Researcher: The target is an FHA domain-containing protein from Limisphaerales, possibly just one domain of it: MAKLVVKGPNGRDEVLTLKEGVHRFGRSSTNEFVVFDSTVSRFHCEIEVRPDGMWVRDLDSANGTFVDDVPVGSEPVQLRKGQVLRLGDVRMEVRDAPEAPPADQVPMCSIHPTFPASMECTQCHRIFCGSCVHLIRRVGGQYLRLCPVCSGPCVPLTVVPGGAKGLLRGMMDRLLKKRTLRHPFQGE

The starting design is a minibinder of 66 residues: QPNYIAEFYHGDLRFRVRQIMENFVKVDIYEKDPDSDGDLYTKLIDFILSKEDYKEMLEIVKEHNQ

Structure prediction before any mutation:
């Protein structure tokens, strides 16, 4: 279960309760949650509620989807209690959301401490959420991801999940065992 | 230049470890290039671990030294 509080223009708030699953938001009456505002697209965003979290992604909306003023694209972004979700000009407070184990179990963006890091600058080695890096399209269609602090190139992070010890052991065993296979061929 | 908190070897692998935030490390693993003229290493893989999982990684490496 999750709860969003829609901030009304007359100080009249509306509480939305979201069960587990995927929920579509927008101005169209065919959405599960209809948002009556001219700045909201007919099909604006999706929110997925899982036992361990709640995520939002934008559906190519005209005026955008934002979490604490950070723009949300087509890749899902986690929503956390106390954050403000914004669809166009409509604001919703995240009142209650399922959570994974505490955030100190994953590394956080250097600029947005409530967002998990997914990128690292190869020059200054600061870490960022995907929304913080500057995306520059070059002639020829290649994209560059640049650090917001030093303009150095950024690359994706790989984080081994906490408590996934079988994954770590399996990965390390394969990596280290490849080195021992060379001994069977020493008689070449 | 990153400030490494550890550098060690296992066979033709080089491990470089850097602290990320208080409770995490970045592990970079390089492989010695067998086709180069010397001590050239090429990055094979990198990942972030919690400090607890880093201690477990060290135990796994230690097991393979036996």
């Amino acid at each position: 279960m999750a709860k969003l509080v829609v901030k009304g223009p007359n100080g009249r708030d509306e509480v939305l309760t979201l069960k587990e699953g995927v929920h579509r938001f927008g101005r169209s009456s065919t959405n599960e949650f209809v948002v009556f505002d001219s700045t909201v697209s007919r099909f604006h965003c999706e929110i997925e509620v899982r036992p361990d979290g709640m995520w939002v992604r934008d559906l190519d909306s005209a005026n955008g989807t934002f979490v604490d003023d950070v723009p949300v694209g087509s890749e899902p972004v986690q929503l956390r209690k106390g954050q403000v979700l914004r669809l166009g000009d409509v604001r919703m407070e995240v009142r209650d959301a399922p959570e994974a184990p505490p955030a100190d179990q994953v590394p956080m963006c250097s600029i947005h401490p409530t967002f998990p890091a997914s990128m690292e600058c190869t020059q200054c080695h600061r870490i960022f959420c995907g929304s913080c890096v500057h995306l520059i399209r070059r002639v020829g269609g290649q994209y560059l991801r640049l650090c917001p602090v030093c303009s150095g190139p950024c690359v994706p992070l790989t984080v081994v999940p906490g408590g996934a010890k079988g994954l770590l052991r399996g990965m390390m065993d394969r990596l280290l065992k490849k080195r021992t296979l060379r001994h069977p061929f020493q008689g070449e | 230049q990153p400030n490494y908190i550890a550098e060690f070897y296992h066979g033709d692998l080089r491990f470089r470890v850097r602290q990320i935030m208080e409770n995490f490390v970045k592990v970079d693993i390089y492989e010695k290039d067998p086709d180069s003229d010397g001590d050239l290493y090429t990055k094979l893989i990198d990942f972030i671990l919690s400090k607890e999982d880093y201690k477990e990684m060290l135990e796994i490496v230690k097991e393979h030294n036996q």

Where do they meet?

Modeller: A binder strand pairs with the target's strand around Thr158, while the binder's helix and sheet meet a target helix bearing Leu168, Met171, Met172, Leu175 and Leu176. The target's Glu120 and a loop around Val106 lie to the side. All structures and binding effects here are computed, not measured. Each variant is compared with the reference, the best design so far.

Researcher: Take F24Y, I45E and I60V. The binder's Phe24 rests on the target's Val106 and Pro107, Ile60 rests on Arg169 and Met172, and Ile45 has no lasting contact.

Modeller: The calculation strongly disfavors this variant and finds no reliable pose. Shortening Ile60 may loosen packing on the target helix, but the substitutions cannot be separated. The starting design remains the reference.

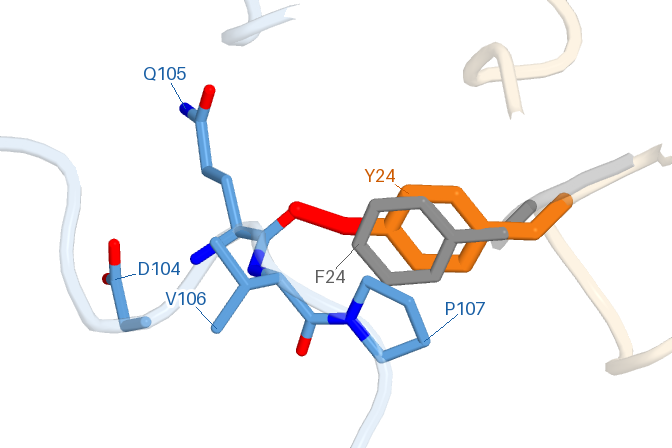
F24Y near the target's Val106 and Pro107, with the old side chain gray, the new one orange and target residues blue. The close-ups each come from a single predicted structure, whose polar contacts are dashed; the text counts only contacts that most of the models share.

Researcher: What about D12N and E31K? Both original residues form salt bridges with the target's Arg179.

Modeller: Computed binding is essentially unchanged, so the reference stays. Neither new residue keeps a target contact. The binder's Leu13 also leaves Arg179, while Ile45 reaches Leu175. Those salt bridges seem dispensable, perhaps because water competes for exposed charges.

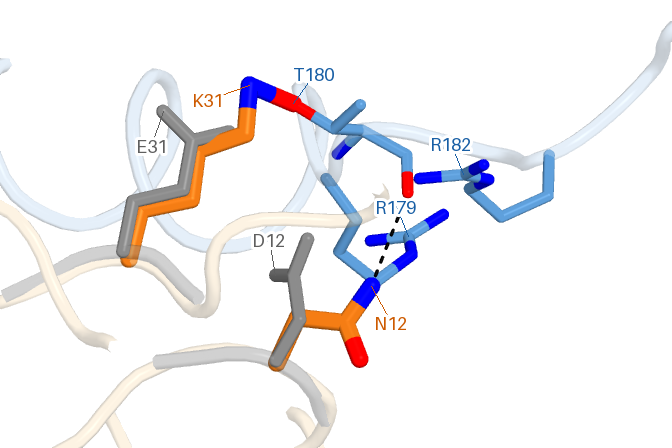
D12N and E31K with the target's Arg179, Thr180 and Arg182.

Researcher: And L44I, E56L and M57E? All face the target helix: Leu44 at Leu175, Glu56 at Lys165 and Leu168, and Met57 at Met172.

Modeller: Computed binding drops sharply, leaving the pose uncertain. One suspect is Glu57, which would put a charge against a nonpolar methionine.

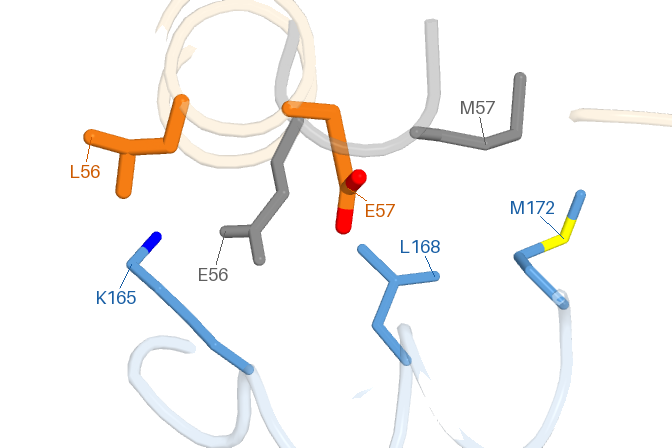
M57E and E56L, overlaid on the earlier pose, with the target's Lys165, Leu168 and Met172.

Researcher: Consider D12E, V61K and E63P. Asp12 pairs with the target's Arg179, Val61 grazes Met172 and Leu176, and Glu63 pairs with Arg169.

Modeller: This set is disfavored by the calculation, with no dependable pose. Proline could disrupt the binder's helix, and lysine would bring charge to a greasy patch.

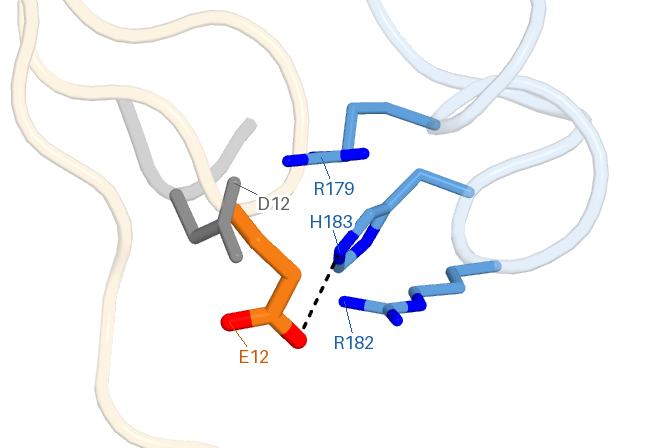
D12E with the target's Arg179, Arg182 and His183.

Researcher: How do L13Q and L44F fare? Both leucines touch the target's Leu175, and Leu13 also touches Arg179.

Modeller: Computed binding goes far down, and the binder cannot be placed with confidence. Glutamine may cover Leu175 poorly, or phenylalanine may be too bulky there.

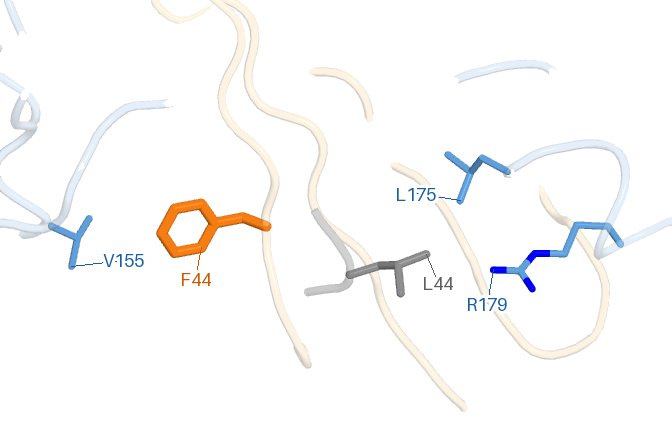
L44F, overlaid on the earlier pose, with the target's Val155, Leu175 and Arg179.

Researcher: Suppose we combine D12E, F47N and M57Y. Asp12 pairs with the target's Arg179, Phe47 lies against Thr158, Val160 and Met171, and Met57 meets Met172.

Modeller: The combination is heavily disfavored by the calculation and yields no trustworthy pose. Asparagine would make a nonpolar contact polar, and tyrosine may not fit where flexible methionine does.

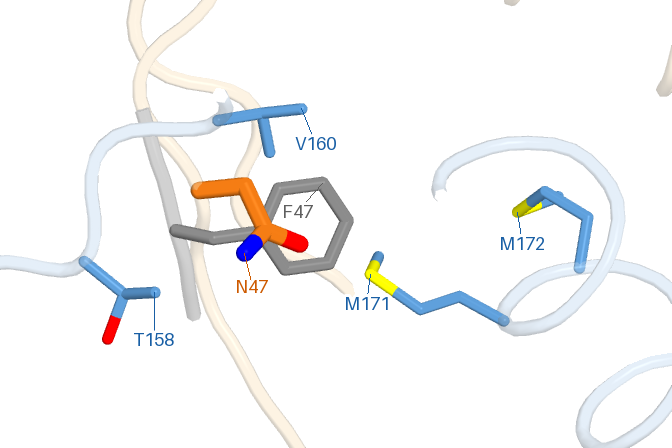
F47N with the target's Thr158, Val160, Met171 and Met172.

Researcher: What of R18M and E63Q? Arg18 forms a salt bridge with the target's Glu120 and touches His125, while Glu63 pairs with Arg169.

Modeller: Computed binding goes down. Met18 keeps the His125 contact and Gln63 hydrogen-bonds to Arg169, but both salt bridges vanish. The binder's Met21 gains a contact with Met108, while Asp12 stops packing on Arg179. Losing the charge pairs plausibly explains the decline, though either could matter more.

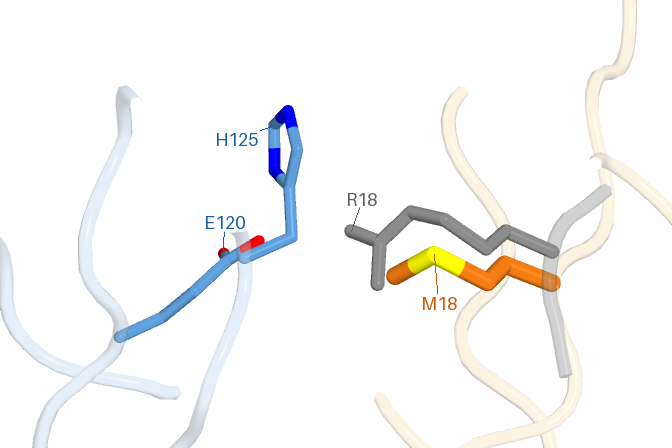
R18M with the target's Glu120 and His125.

Researcher: Then I45T and H64Y? Ile45 holds no steady contact, and His64, on the binder's helix, touches the target's Asp173 and Leu176.

Modeller: The calculation sees little difference, and the reference stands. Thr45 remains unengaged. Tyr64 keeps the histidine's contacts, hydrogen-bonds to Asp173 and reaches Lys177. Extra contacts at this edge apparently add little.

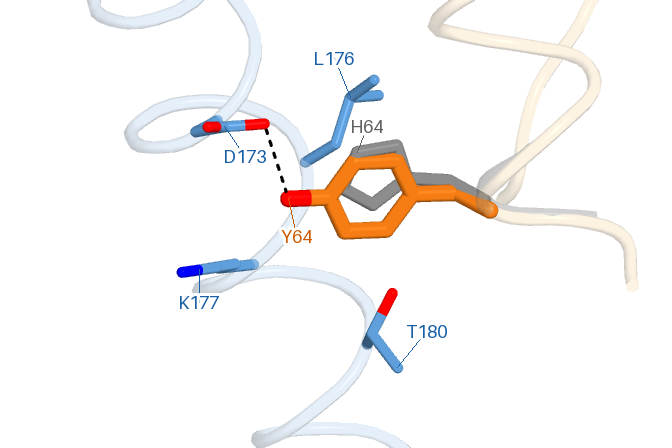
H64Y with the target's Asp173, Leu176 and Lys177.

Researcher: Take P2E, T42I and D53Q. Pro2 touches the target's His125, Thr42 has no regular partner, and Asp53 brushes the Pro161 to Gly163 loop, Lys165 and Leu168.

Modeller: There is a large fall in computed binding, with no settled pose. The original contacts are too light to explain it.

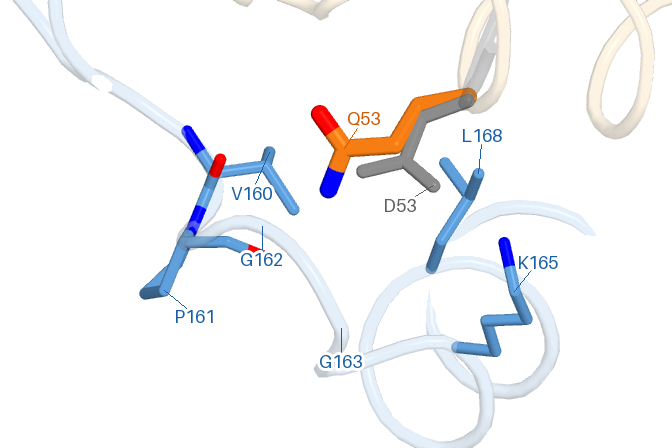
D53Q, overlaid on the earlier pose, with the target's Pro161, Gly162, Lys165 and Leu168.

Researcher: What happens with P2Q, F24R and F47M? Pro2 sits against the target's His125, Phe24 against Val106 and Pro107, and Phe47 against Thr158, Val160 and Met171.

Modeller: The calculation disfavors them by a wide margin and cannot place the binder reliably. Removing both aromatic rings may cost too much packing when nothing compensates.

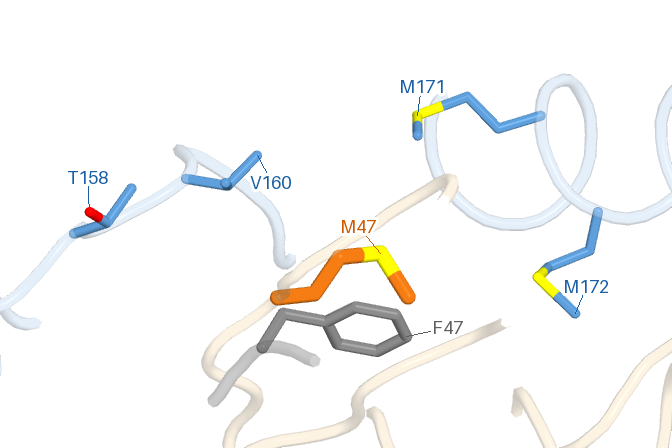
F47M with the target's Thr158, Val160, Met171 and Met172.

Researcher: And R18K, D53Q and I60L? Arg18 contacts the target's Glu120 and His125, Asp53 skims the Pro161 loop and nearby helix, and Ile60 meets Arg169 and Met172.

Modeller: Down goes the computed binding, and the pose is doubtful. These are conservative substitutions, so shape or reach may matter. Both variants altering Ile60 lose ground, as do both with Gln53, but neither position changes alone.

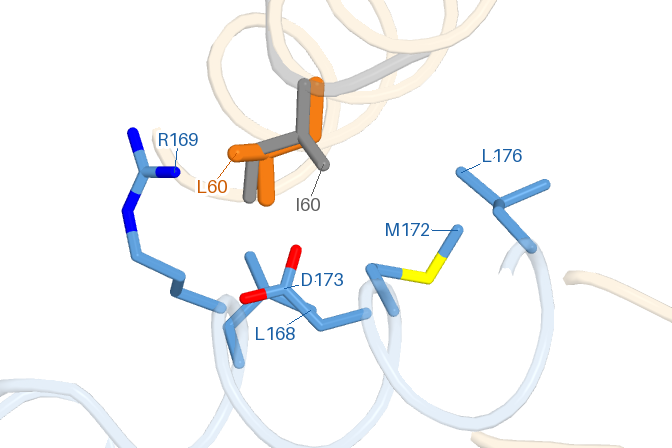
I60L with the target's Leu168, Arg169 and Met172.

Researcher: Consider I48L, L49N and D53L. Ile48 packs against the target's Leu157 and Val159, with backbone hydrogen bonds to Thr158 and Val160. Leu49 covers Val160 and Leu168, and Asp53 lightly touches the Pro161 loop and nearby helix.

Modeller: This variant is disfavored by the calculation. Leu48 preserves the strand pairing and adds Pro107, Leu53 packs against Val160, Lys165 and Leu168, and the binder's Lys26 reaches Leu157. Asn49, however, hardly meets its old partners. Losing that nonpolar cover probably outweighs the additions.

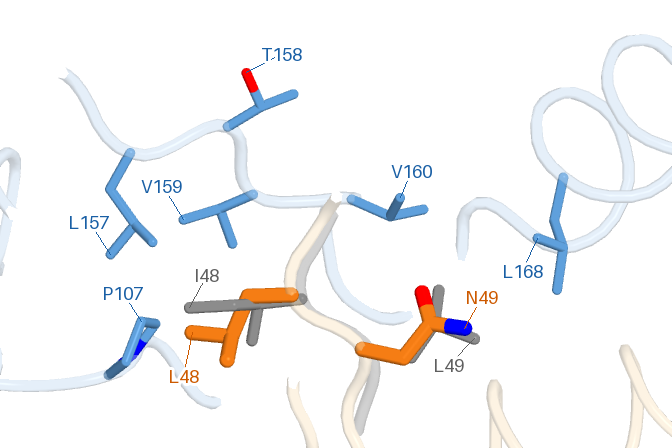
I48L and L49N with the target's Leu157, Val159, Val160 and Leu168.

Researcher: How about D53N, E56F and V61I, all on the binder's helix? Asp53 skims the target's Pro161 loop and nearby helix, Glu56 touches Lys165 and Leu168, and Val61 grazes Met172 and Leu176.

Modeller: Computed binding goes up, and this becomes the reference. Asn53 hydrogen-bonds to the backbone of Pro161 and packs against Leu168. Phe56 lies along Lys165 and Arg169, Ile61 meets Met172, and the binder's Glu52 gains a salt bridge with Lys165. Unlike aspartate, asparagine can donate a hydrogen bond to a backbone carbonyl, and an aromatic ring suits the long stems of lysine and arginine. Any of these may contribute.

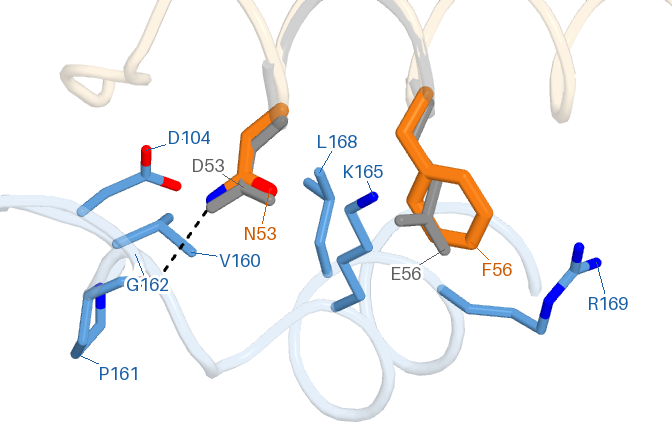
D53N and E56F with the target's Pro161, Lys165, Leu168 and Arg169.

Researcher: On that reference, what do F24R and F47L do? Phe24 touches the target's Gln105, Val106 and Pro107, and Phe47 touches Thr158, Val160 and Met171.

Modeller: They lower computed binding and are not kept. Arg24 only brushes Asp104 and Gln105, and Leu47 loses Val160. The binder's Arg18 leaves His125, and its Asp46 sits near the target's like-charged Glu120. Thinner packing and that repulsion are plausible causes.

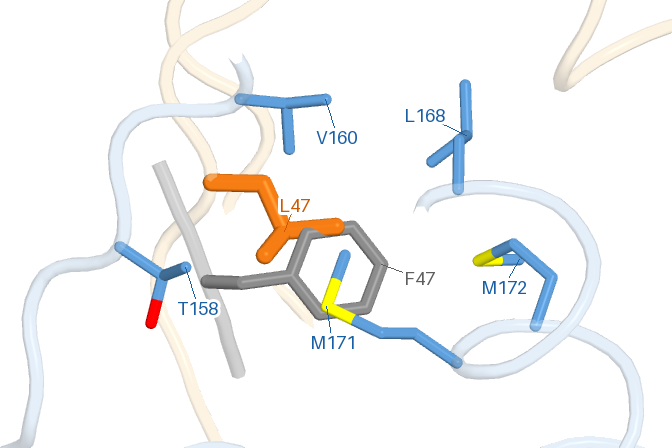
F47L with the target's Thr158, Val160 and Met171.

Researcher: And I45R, D46V and F47L, along the pairing strand? Ile45 has no stable contact, Asp46 just reaches the target's Thr158, and Phe47 rests on Thr158, Val160 and Met171.

Modeller: This variant is favored by the calculation and takes over as the reference. The pose shifts. Val46 forms backbone hydrogen bonds with Pro156 and Thr158 and packs against Glu120 and Leu157. Arg45 lies on Pro156 and hydrogen-bonds to Thr158, while Leu47 retains Met171.

The binder's Arg18 loses Glu120 and His125, Asp28 approaches Glu120, Phe24 trades Val106 for Pro101, and Met21 meets Gln105. The longer strand pairing likely outweighs the losses: valine suits strands and removes an acid near Glu120. Since F47L also appears in a disfavored variant, it may simply be tolerated.

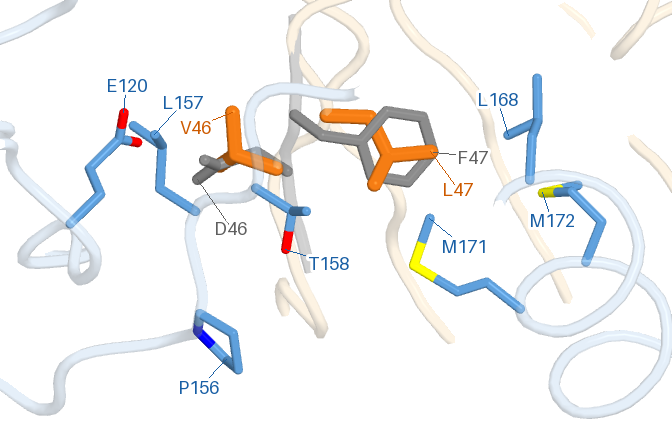
F47L and D46V, with the old binder overlaid on the new pose, beside the target's Glu120, Pro156, Thr158 and Met171.

Researcher: What about M21K, L44P and L47V? Met21 touches the target's Gln105, Leu44 grazes Val155, Pro156 and Leu175, and Leu47 meets Met171.

Modeller: Computed binding falls steeply, no convincing pose emerges, and the reference holds. Proline lacks a backbone NH and could distort the pairing strand, while valine may fall short of Met171.

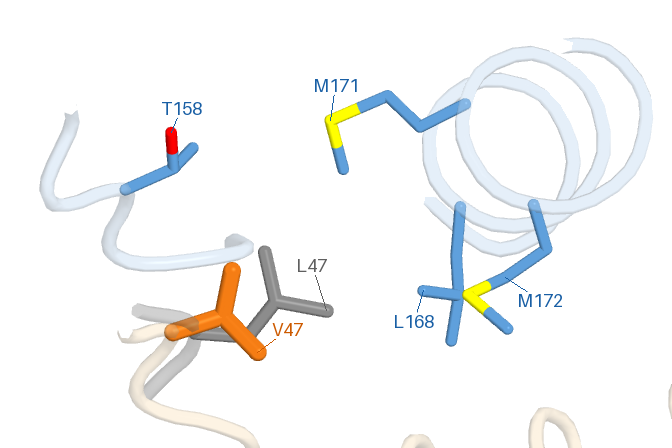
L47V, overlaid on the earlier pose, with the target's Thr158, Leu168 and Met171.

Researcher: Take M21G and F24R. The loop residue Met21 touches the target's Gln105, and Phe24 rests on Pro101.

Modeller: The calculation favors this pair, making it the reference. Arg24 hydrogen-bonds to the backbone of Gln105, which Gly21 scarcely touches. F24R appears in disfavored variants earlier, so context seems to matter: the shifted pose, or room left by glycine, may let arginine reach the backbone.

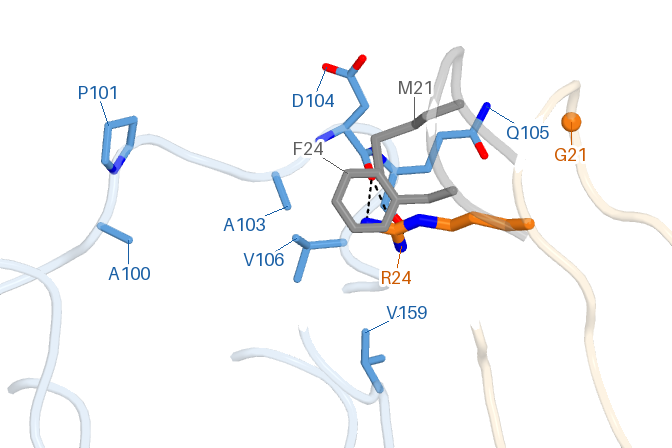
F24R and M21G with the target's Pro101, Asp104 and Gln105.

Researcher: Which design is best overall?

Modeller: That one, carrying M21G, F24R, I45R, D46V, F47L, D53N, E56F and V61I. Its modelled interface is confident, and its computed binding is far above the start. Its sequence is: QPNYIAEFYHGDLRFRVRQIGENRVKVDIYEKDPDSDGDLYTKLRVLILSKENYKFMLEIIKEHNQ

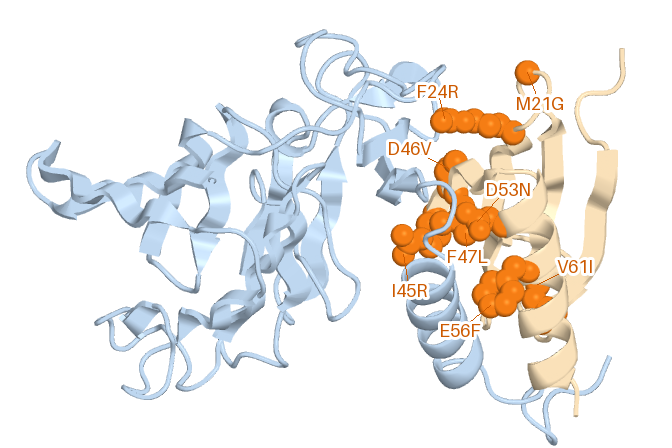
The final complex, with the target pale blue, the binder pale orange and side chains that differ from the start as orange spheres.

Researcher: What does this target want from a binder?

Modeller: The predictions favor extended strand pairing, with the binder's nonpolar Val46 and Ile48 making backbone hydrogen bonds to the target's Pro156, Thr158 and Val160, and Arg45 alongside. They also favor nonpolar cover for the target helix: Leu49 on Leu168, Leu47 on Met171, Phe15, Met57, Ile60 and Ile61 on Met172, and Leu13 and Ile29 on Leu175.

Around that core, the favored design offers hydrogen-bond donors to the target's loop backbones through Asn53 and Arg24, and an aromatic ring at position 56. The binder's Lys26 and Lys43 pair with Glu120, Glu52 with Lys165, and Glu63 with Arg169. Salt bridges to Arg179 appear optional.

The predictions argue against polar residues at binder positions 13, 47, 49 and 57, proline in the pairing strand or helix, and replacing Leu44 or Ile60. Because substitutions always come in groups, each of these preferences is an inference.